The starting design is a 113-residue nanobody (VHH) that sits against a bacterial OmpR/PhoB-type domain-containing protein, using all three CDRs and part of its framework.

Target: MLEISLHRPDRIIFEGKEVKVTTIGFSLLYLLAQHRGQVVSYKDILKKLWKDEDVAIYTQINYHICRIRKDISKAINNKSRYVKKIRIIFKTVPGRGLMLDIKEKELETNF

Starting design: DVQLVESGGGLVQPGGSLRLSCAASESIFSSYFMAWYRQGPGEQRELVAVIMIGGTANYADSVKGRFTISRDNAKNMVYLLMSNLRPEDTAVYYCNRLPGGPWGQGTQVTVSS

In silico complex, binder last:
């Protein structure tokens, strides 16, 4: 269960645990959640989060998704089976973009 | 502490438009999402619109397609353009950062024939 609320954009809730995130990290997660189960291209991510910085872009995006995975893993790090699940859910699709690969029943987004 | 001052409210007929402004006392917008809330008589304050640090806007279903949130970082201003106003949009409107800081006085919007 992943919960993302615009009322508290400095954190998310994953498997009942609060996970602090950066403002950019939250923005990325919220964007991916709007397109749950679909690849969001690196180009679209940049347009939404980083205005017109086409040249340096993929390094910044990949840094933020890796940071999100790490921060989630730290919050639940006594649960080694979740490490693989985190990479599957918060997915990098090489050469294309990112995807929040989670079932609708496991995602709650609140405005 | 950053102070936020709302303005631009008033009396308008149904179907009309208003532009609300929110002035910040100092630079805040690169660090926070900014939001507009509203509170009708006897109601709880509800989130109406959010603008994220990259400029992406999100809206409550009740105002989607009619309201537009925007910002001008150089002027420390956030705006809410309200179009096709309805009587149920009558409320005191507040801007704030997310996660929130102190509330200002707000600006009254009244939609009535």
């Amino acid at each position: 269960m992943l919960e993302i609320s615009l009322h508290r954009p400095d954190r998310i809730i994953f498997e009942g645990k609060e996970v602090k995130v950066t403002t950019i990290g939250f923005s990325l997660l919220y964007l991916l959640a709007q397109h749950r189960g679909q690849v969001v291209s690196y180009k679209d991510i940049l347009k939404k989060l980083w205005k017109d910085e086409d040249v340096a872009i993929y390094t910044q995006i990949n840094y933020h998704i890796c940071r999100i995975r790490k921060d989630i893993s730290k919050a639940i790090n006594n649960k080694s089976r979740y490490v693989k699940k985190i990479r599957i859910i918060f997915k990098t699709v090489p050469g294309r973009g990112l995807m929040l690969d989670i079932k609708e029943k496991e995602l709650e987004t609140n405005f | 502490d950053v102070q936020l001052v709302e303005s631009g409210g008033g009396l308008v007929q149904p179907g009309g438009s208003l532009r609300l402004s929110c002035a910040a006392s100092e630079s805040i917008f690169s660090s926070y999402f900014m939001a507009w809330y509203r509170q009708g008589p006897g109601e709880q304050r509800e989130l109406v619109a959010v603008i994220m640090i990259g400029g992406t806007a999100n809206y409550a279903d009740s105002v989607k397609g009619r309201f537009t949130i925007s910002r001008d970082n150089a002027k420390n201003m956030v705006y809410l353009l309200m179009s096709n106003l309805r009587p149920e949009d009558t409320a005191v409107y507040y801007c704030n950062r997310l996660p929130g800081g102190p509330w200002g006085q707000g600006t009254q919007v009244t939609v009535s024939s």

Numbering runs sequentially along each chain, without an antibody scheme. The binder's F33, M52 and I53 cover a target helix bearing T23, I24, F26, S27 and Y30. Its L47, V50, N58 and A60 gather around the target's F111, while L98 and P99 in CDR3 meet the target's loop residues P9 and D10. All structures and binding outcomes here are computed predictions, not measurements.

The first variant carries the binder mutations N58R, Y59W and L98F. N58 lies against the target's L6, Y30 and F111, Y59 grazes F111, and L98 rests on P9. This variant is predicted to bind far less well than the starting design. No reliable pose emerges, and the loss cannot be assigned to any one mutation.

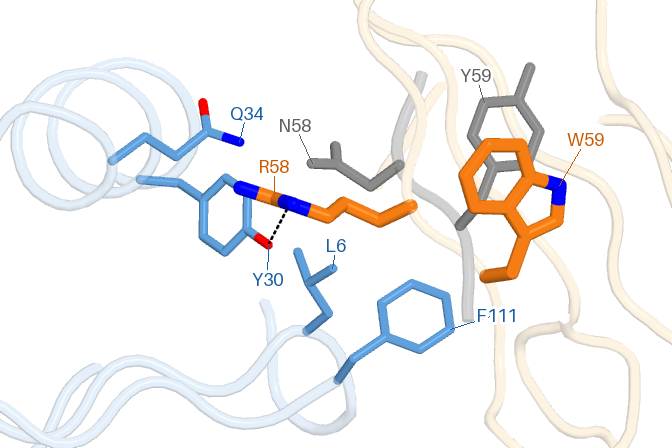
N58R and Y59W near the target's L6, Y30, Q34 and F111, with old side chains gray, new ones orange and target residues blue. Here and below, any dashes link polar atoms that lie close in one sampled model; the description keeps to bonds found in a majority of the models.

Y32P replaces a CDR1 tyrosine that has no lasting contact with the target. Following this mutation, the target is predicted to be bound better, and the variant becomes the best design so far. The pose shifts, and P32 settles on the target's I24 and S27. The binder's F33 trades P9 and T23 for Y30, M52 leaves S27, and the target's K51 gains a salt bridge with E26 and packing from F29. Proline's compact, rigid ring probably shapes CDR1 for this new seating.

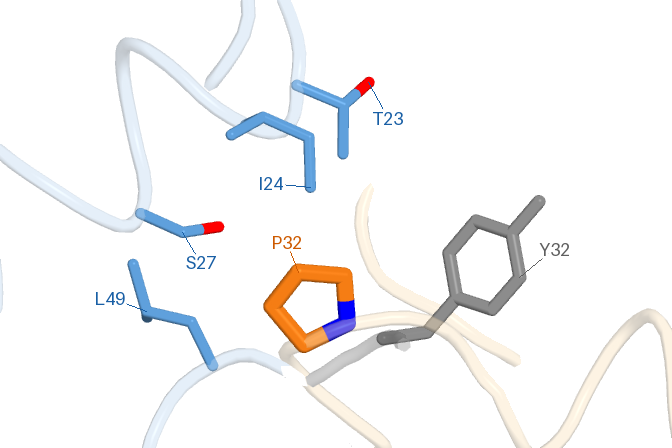
Y32P, with the old binder laid onto the new pose, near the target's T23, I24, S27 and L49.

The next variant combines F33W, G54S and L98F. F33 contacts the target's L6, F26, S27 and Y30, G54 in CDR2 brushes K47 and K48, and L98 rests on P9. For predicted binding, the combination is highly detrimental. The complex has no dependable pose. Crowding by the larger side chains is a plausible cause, though none is tested alone.

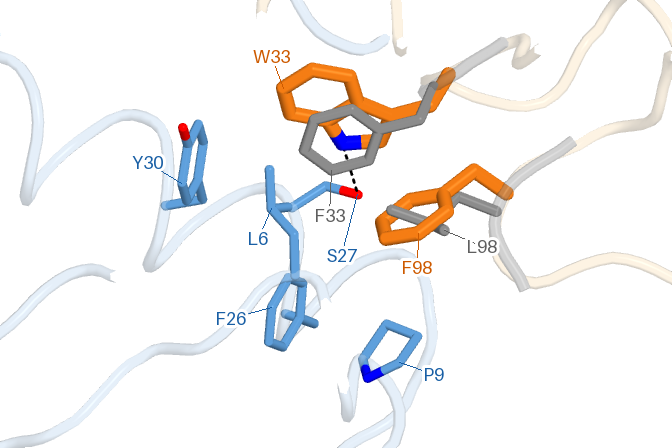
F33W and L98F near the target's L6, P9, F26, S27 and Y30.

F33S, I53V and P99I change the same phenylalanine, an isoleucine now lying on the target's L49, W50 and K51, and a proline on its P9. Together they are predicted to weaken the interaction severely. The binder cannot be placed with confidence. Losing the aromatic ring at 33 may matter, but the other mutations could contribute.

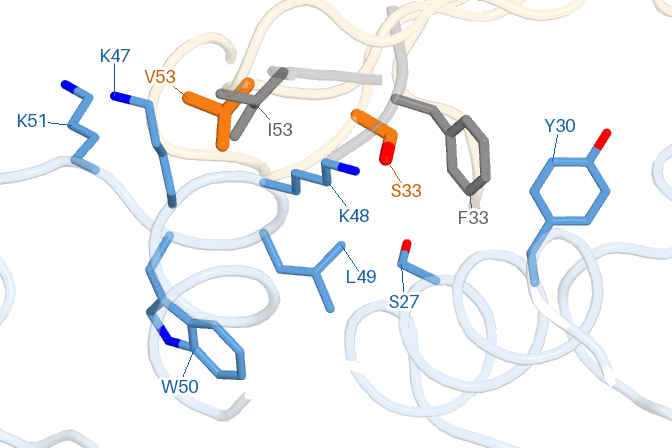
I53V and F33S near the target's S27, Y30 and K47 through K51.

S30R, I53G and P99A come next. S30 in CDR1 has no steady partner, I53 lies on the target's L49 to K51, and P99 on P9. Predicted binding is better than that of the best design so far, and all three are carried forward. R30 makes a backbone hydrogen bond to the target's W50, G53 bonds backbone to backbone with L49, and A99 only skims P9 and T23. The binder's P32 gains L49 and W50 and its M52 gains K48, while the E26 salt bridge, P32's contact with I24 and F33's with F26 go. Removing the side chain at 53 may let the backbones approach, although the gain belongs to the set.

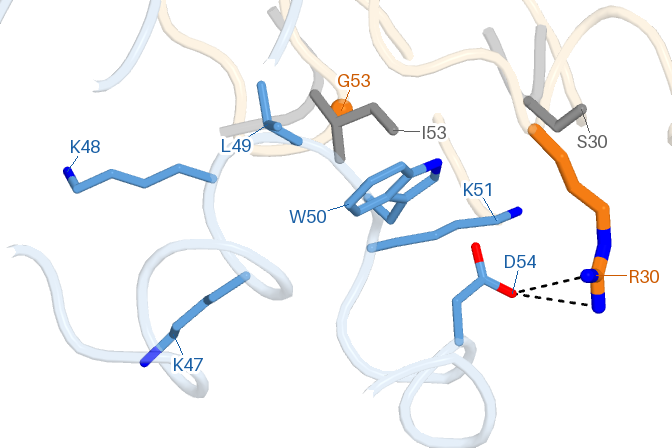
I53G and S30R near the target's K47 through K51 and D54.

F33Y adds a hydroxyl to the ring that lies on the target's S27 and Y30. This variant is predicted to fall far short of the best design so far. Y33 keeps both contacts and reaches L49, but the target's Y30 loses its packing with M52 and a hydrogen bond from N58. The hydroxyl seems to disturb a closely fitted patch.

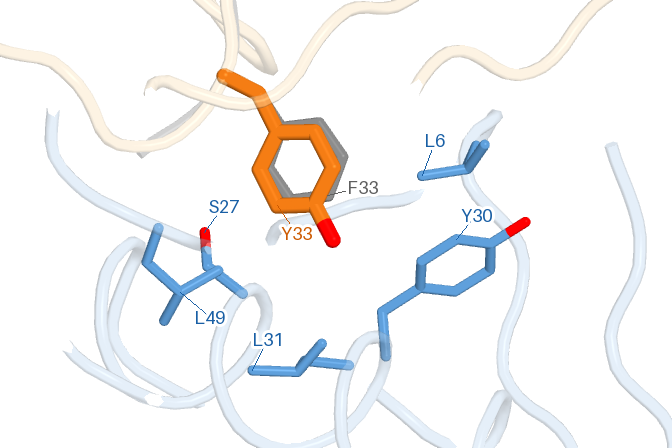
F33Y near the target's L6, S27, Y30, L31 and L49.

Another variant joins P32D, F33W and G54M. P32 nestles against the target's S27, L49 and W50, F33 against S27 and Y30, and G54 shares a backbone hydrogen bond with K48. With these mutations, the target is expected to be bound much worse. No credible pose results. A charge beside nonpolar residues, a larger ring and the loss of glycine's flexibility are all possible causes.

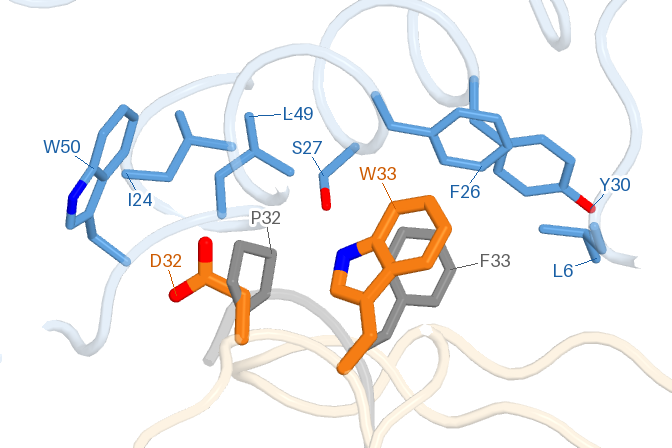
F33W and P32D near the target's L6, I24, F26, S27, Y30, L49 and W50.

P32F puts an aromatic ring where proline meets the target's S27, L49 and W50. As far as modelled binding goes, it is strongly detrimental. F32 touches T23, I24 and W50 instead. The binder's L47 gains H7, but M52 loses K48 and L98 trades F26 for L6. The ring probably cannot fit proline's niche and displaces the binder.

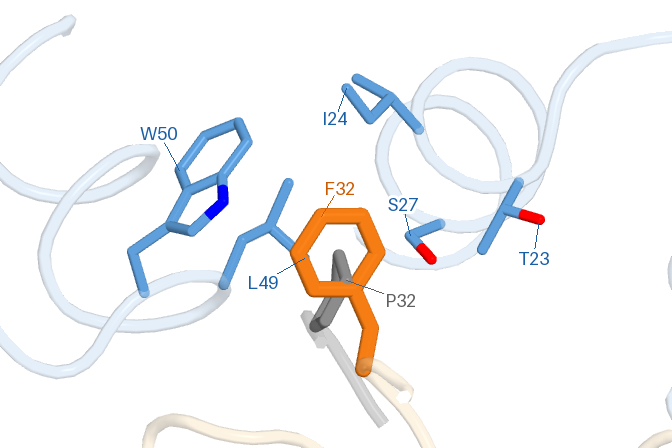
P32F near the target's T23, I24, S27, L49 and W50.

A99N alters a CDR3 residue that only skims the target's P9 and T23. It is predicted to leave the interaction about as it is, and A99 stays. N99 rests on P9 with no new hydrogen bond, suggesting that this edge tolerates a small polar group without profiting from it.

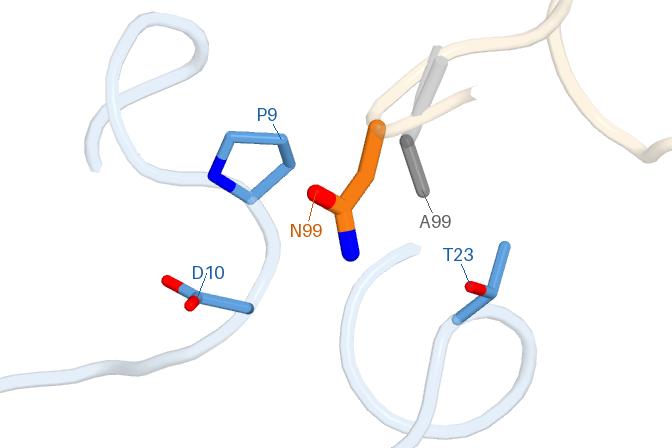
A99N near the target's P9, D10 and T23.

M52R changes a CDR2 methionine lying among the target's Y30, L31, K48 and L49. Predicted binding is far worse than that of the best design so far. R52 exchanges that packing for a hydrogen bond to Q34, and the bonds from G54 to K48 and from N58 to Y30 disappear. A positive charge likely suits this largely nonpolar site beside a lysine poorly.

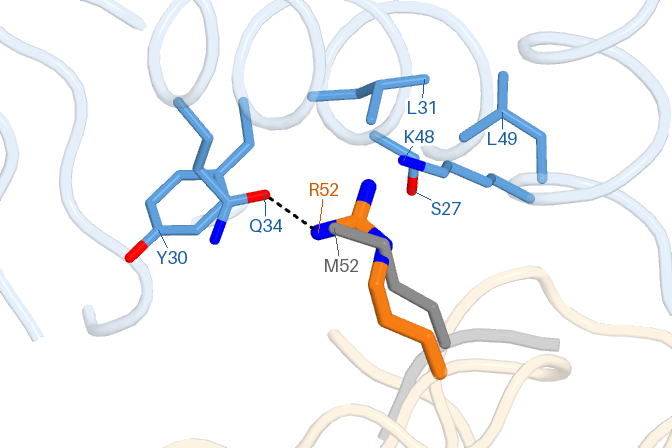
M52R near the target's S27, Y30, L31, Q34, K48 and L49.

R30S and G53I restore two starting residues, alongside N58S. R30 and G53 make backbone hydrogen bonds to the target's W50 and L49, while N58 bonds to Y30 and lies on F111. This variant is predicted to underperform the best design so far. Those bonds go: S30 has no steady partner, I53 rests on W50 and K51, and S58 keeps only F111. The binder's P32 moves from L49 and W50 toward T23 and M52 loses K48, though F33 gains F26 and L47 gains H7. This fits a benefit from close approach to the target's L49 and W50, without isolating any mutation.

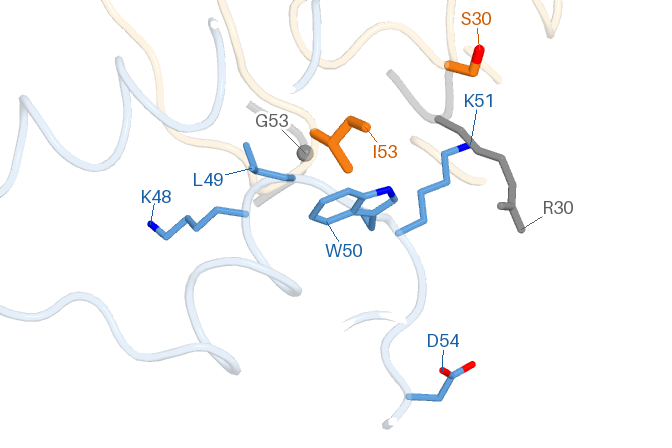
G53I and R30S near the target's K48, L49, W50, K51 and D54.

N58V replaces the asparagine that bonds to the target's Y30 and lies on F111. Following it, the target is predicted to be bound about equally well, and N58 stays. V58 keeps F111, the binder's E26 regains its salt bridge with K51, and M52 loses K48. The side-chain bond to Y30 appears dispensable.

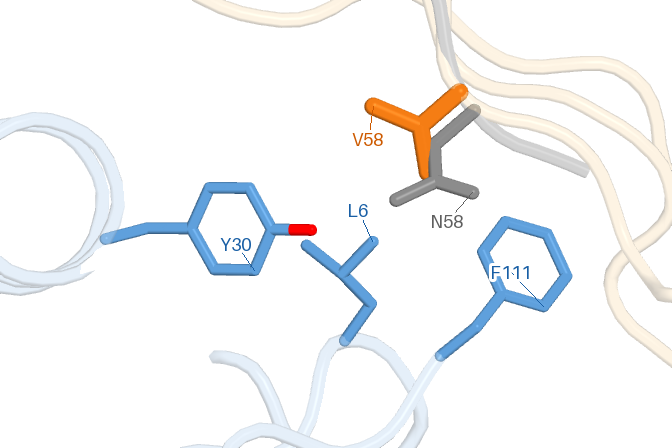
N58V near the target's L6, Y30 and F111.

L98K swaps out the CDR3 leucine resting on the target's P9 and F26. For predicted binding, this is severely detrimental. No trustworthy pose remains, probably because a charged side chain is costly to bury against these nonpolar rings.

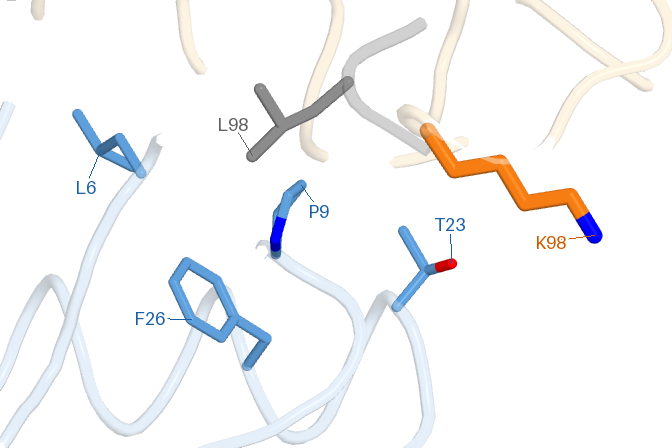
L98K near the target's L6, P9, T23 and F26.

P32I places a branched side chain where proline meets the target's S27, L49 and W50. It is predicted to weaken the interaction greatly. I32 touches I24, S27 and L49 but misses W50, and the binder's L98 loses F26. Taken with P32F, this suggests that nonpolar character alone cannot replace proline's shape and backbone constraint.

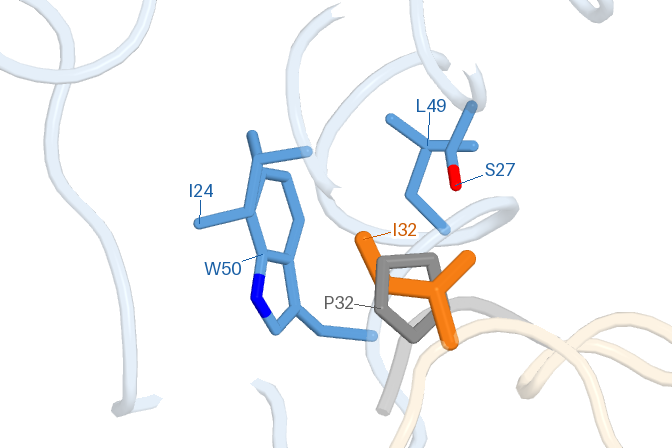
P32I near the target's I24, S27, L49 and W50.

N58Y puts a large ring in place of the asparagine on the target's Y30 and F111. Predicted binding is on par with the best design so far, which is retained. Y58 spreads over Y30, Q34 and F111, while the binder's M52 loses Y30, so the changes may cancel.

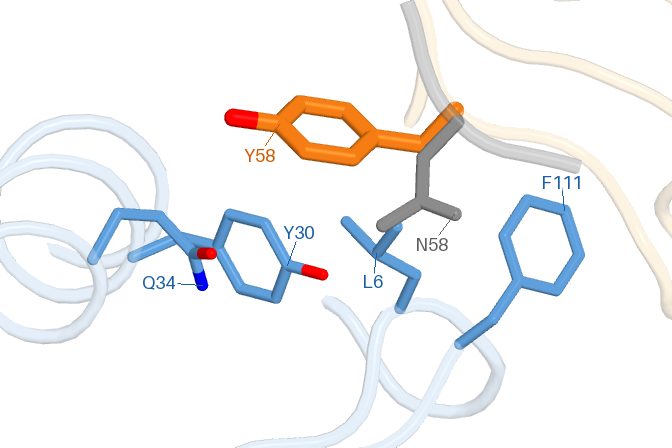
N58Y near the target's L6, Y30, Q34 and F111.

S31Y enlarges a CDR1 serine that brushes the target's L49 and W50. This variant is predicted to roughly match the best design so far, and S31 stays. Y31 finds no steady partner and probably faces solvent. The binder's M52 loses K48 and its N73 loses packing on K51, at little apparent cost.

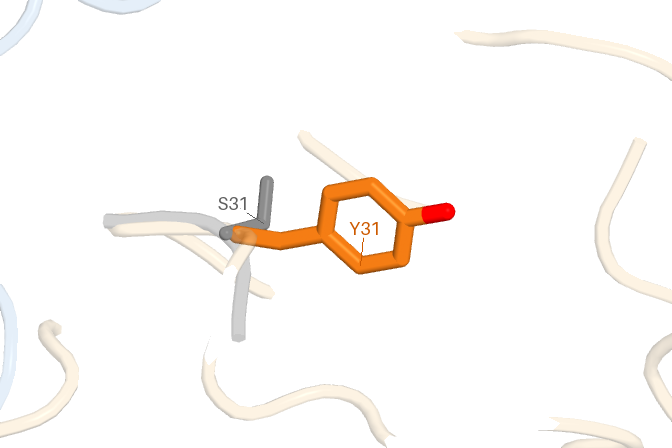
S31Y, with no target residue close enough to be drawn.

Y59R replaces a CDR2 tyrosine that only grazes the target's F111. Following this mutation, the target is predicted to be bound better, and it is kept. R59 also just grazes F111, so its own contacts do not explain the gain. The binder's N58 adds a hydrogen bond to the F111 backbone and E26 regains its salt bridge with K51, suggesting an indirect effect.

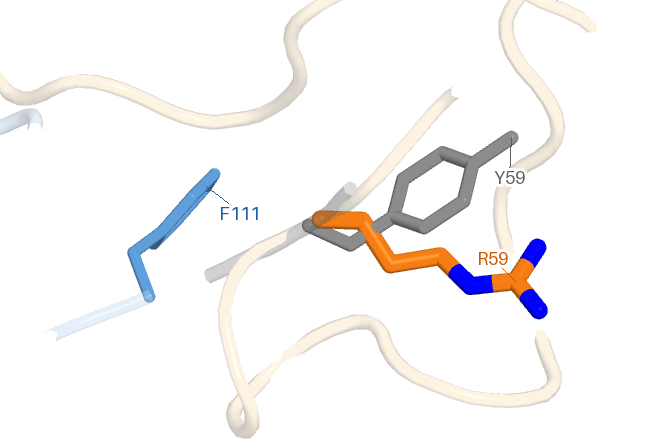
Y59R near the target's F111.

The overall best design carries S30R, Y32P, I53G, Y59R and P99A. It has a confidently modelled interface and is predicted to bind far better than the starting design.

Final design: DVQLVESGGGLVQPGGSLRLSCAASESIFRSPFMAWYRQGPGEQRELVAVIMGGGTANRADSVKGRFTISRDNAKNMVYLLMSNLRPEDTAVYYCNRLAGGPWGQGTQVTVSS

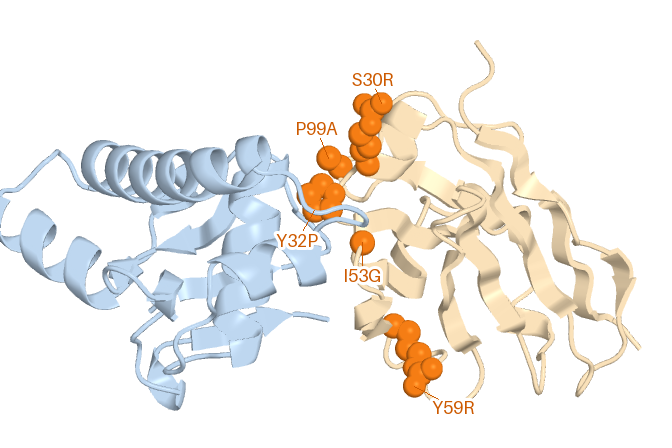
The whole final complex, with the target pale blue, the binder pale orange and side chains that differ from the start as orange spheres.

Against this target, the predictions favor a snug, largely nonpolar center: binder P32 on the target's S27, L49 and W50, F33 on L6, S27 and Y30, M52 on Y30, L31 and K48, and L98 on P9 and F26. Glycines at binder positions 53 and 54 bond to the target's backbone at L49 and K48, though neither was tested alone. Around this center, the binder's L47, V50, N58 and A60 cover F111, and its E26, F29, N73 and N76 engage K51. Arginine is favored over tyrosine at binder position 59, while 31, 58 and 99 tolerate the single substitutions tried. The predictions argue against bulkier residues at 32, a hydroxyl on the ring at 33, and positive charge at 52 or 98.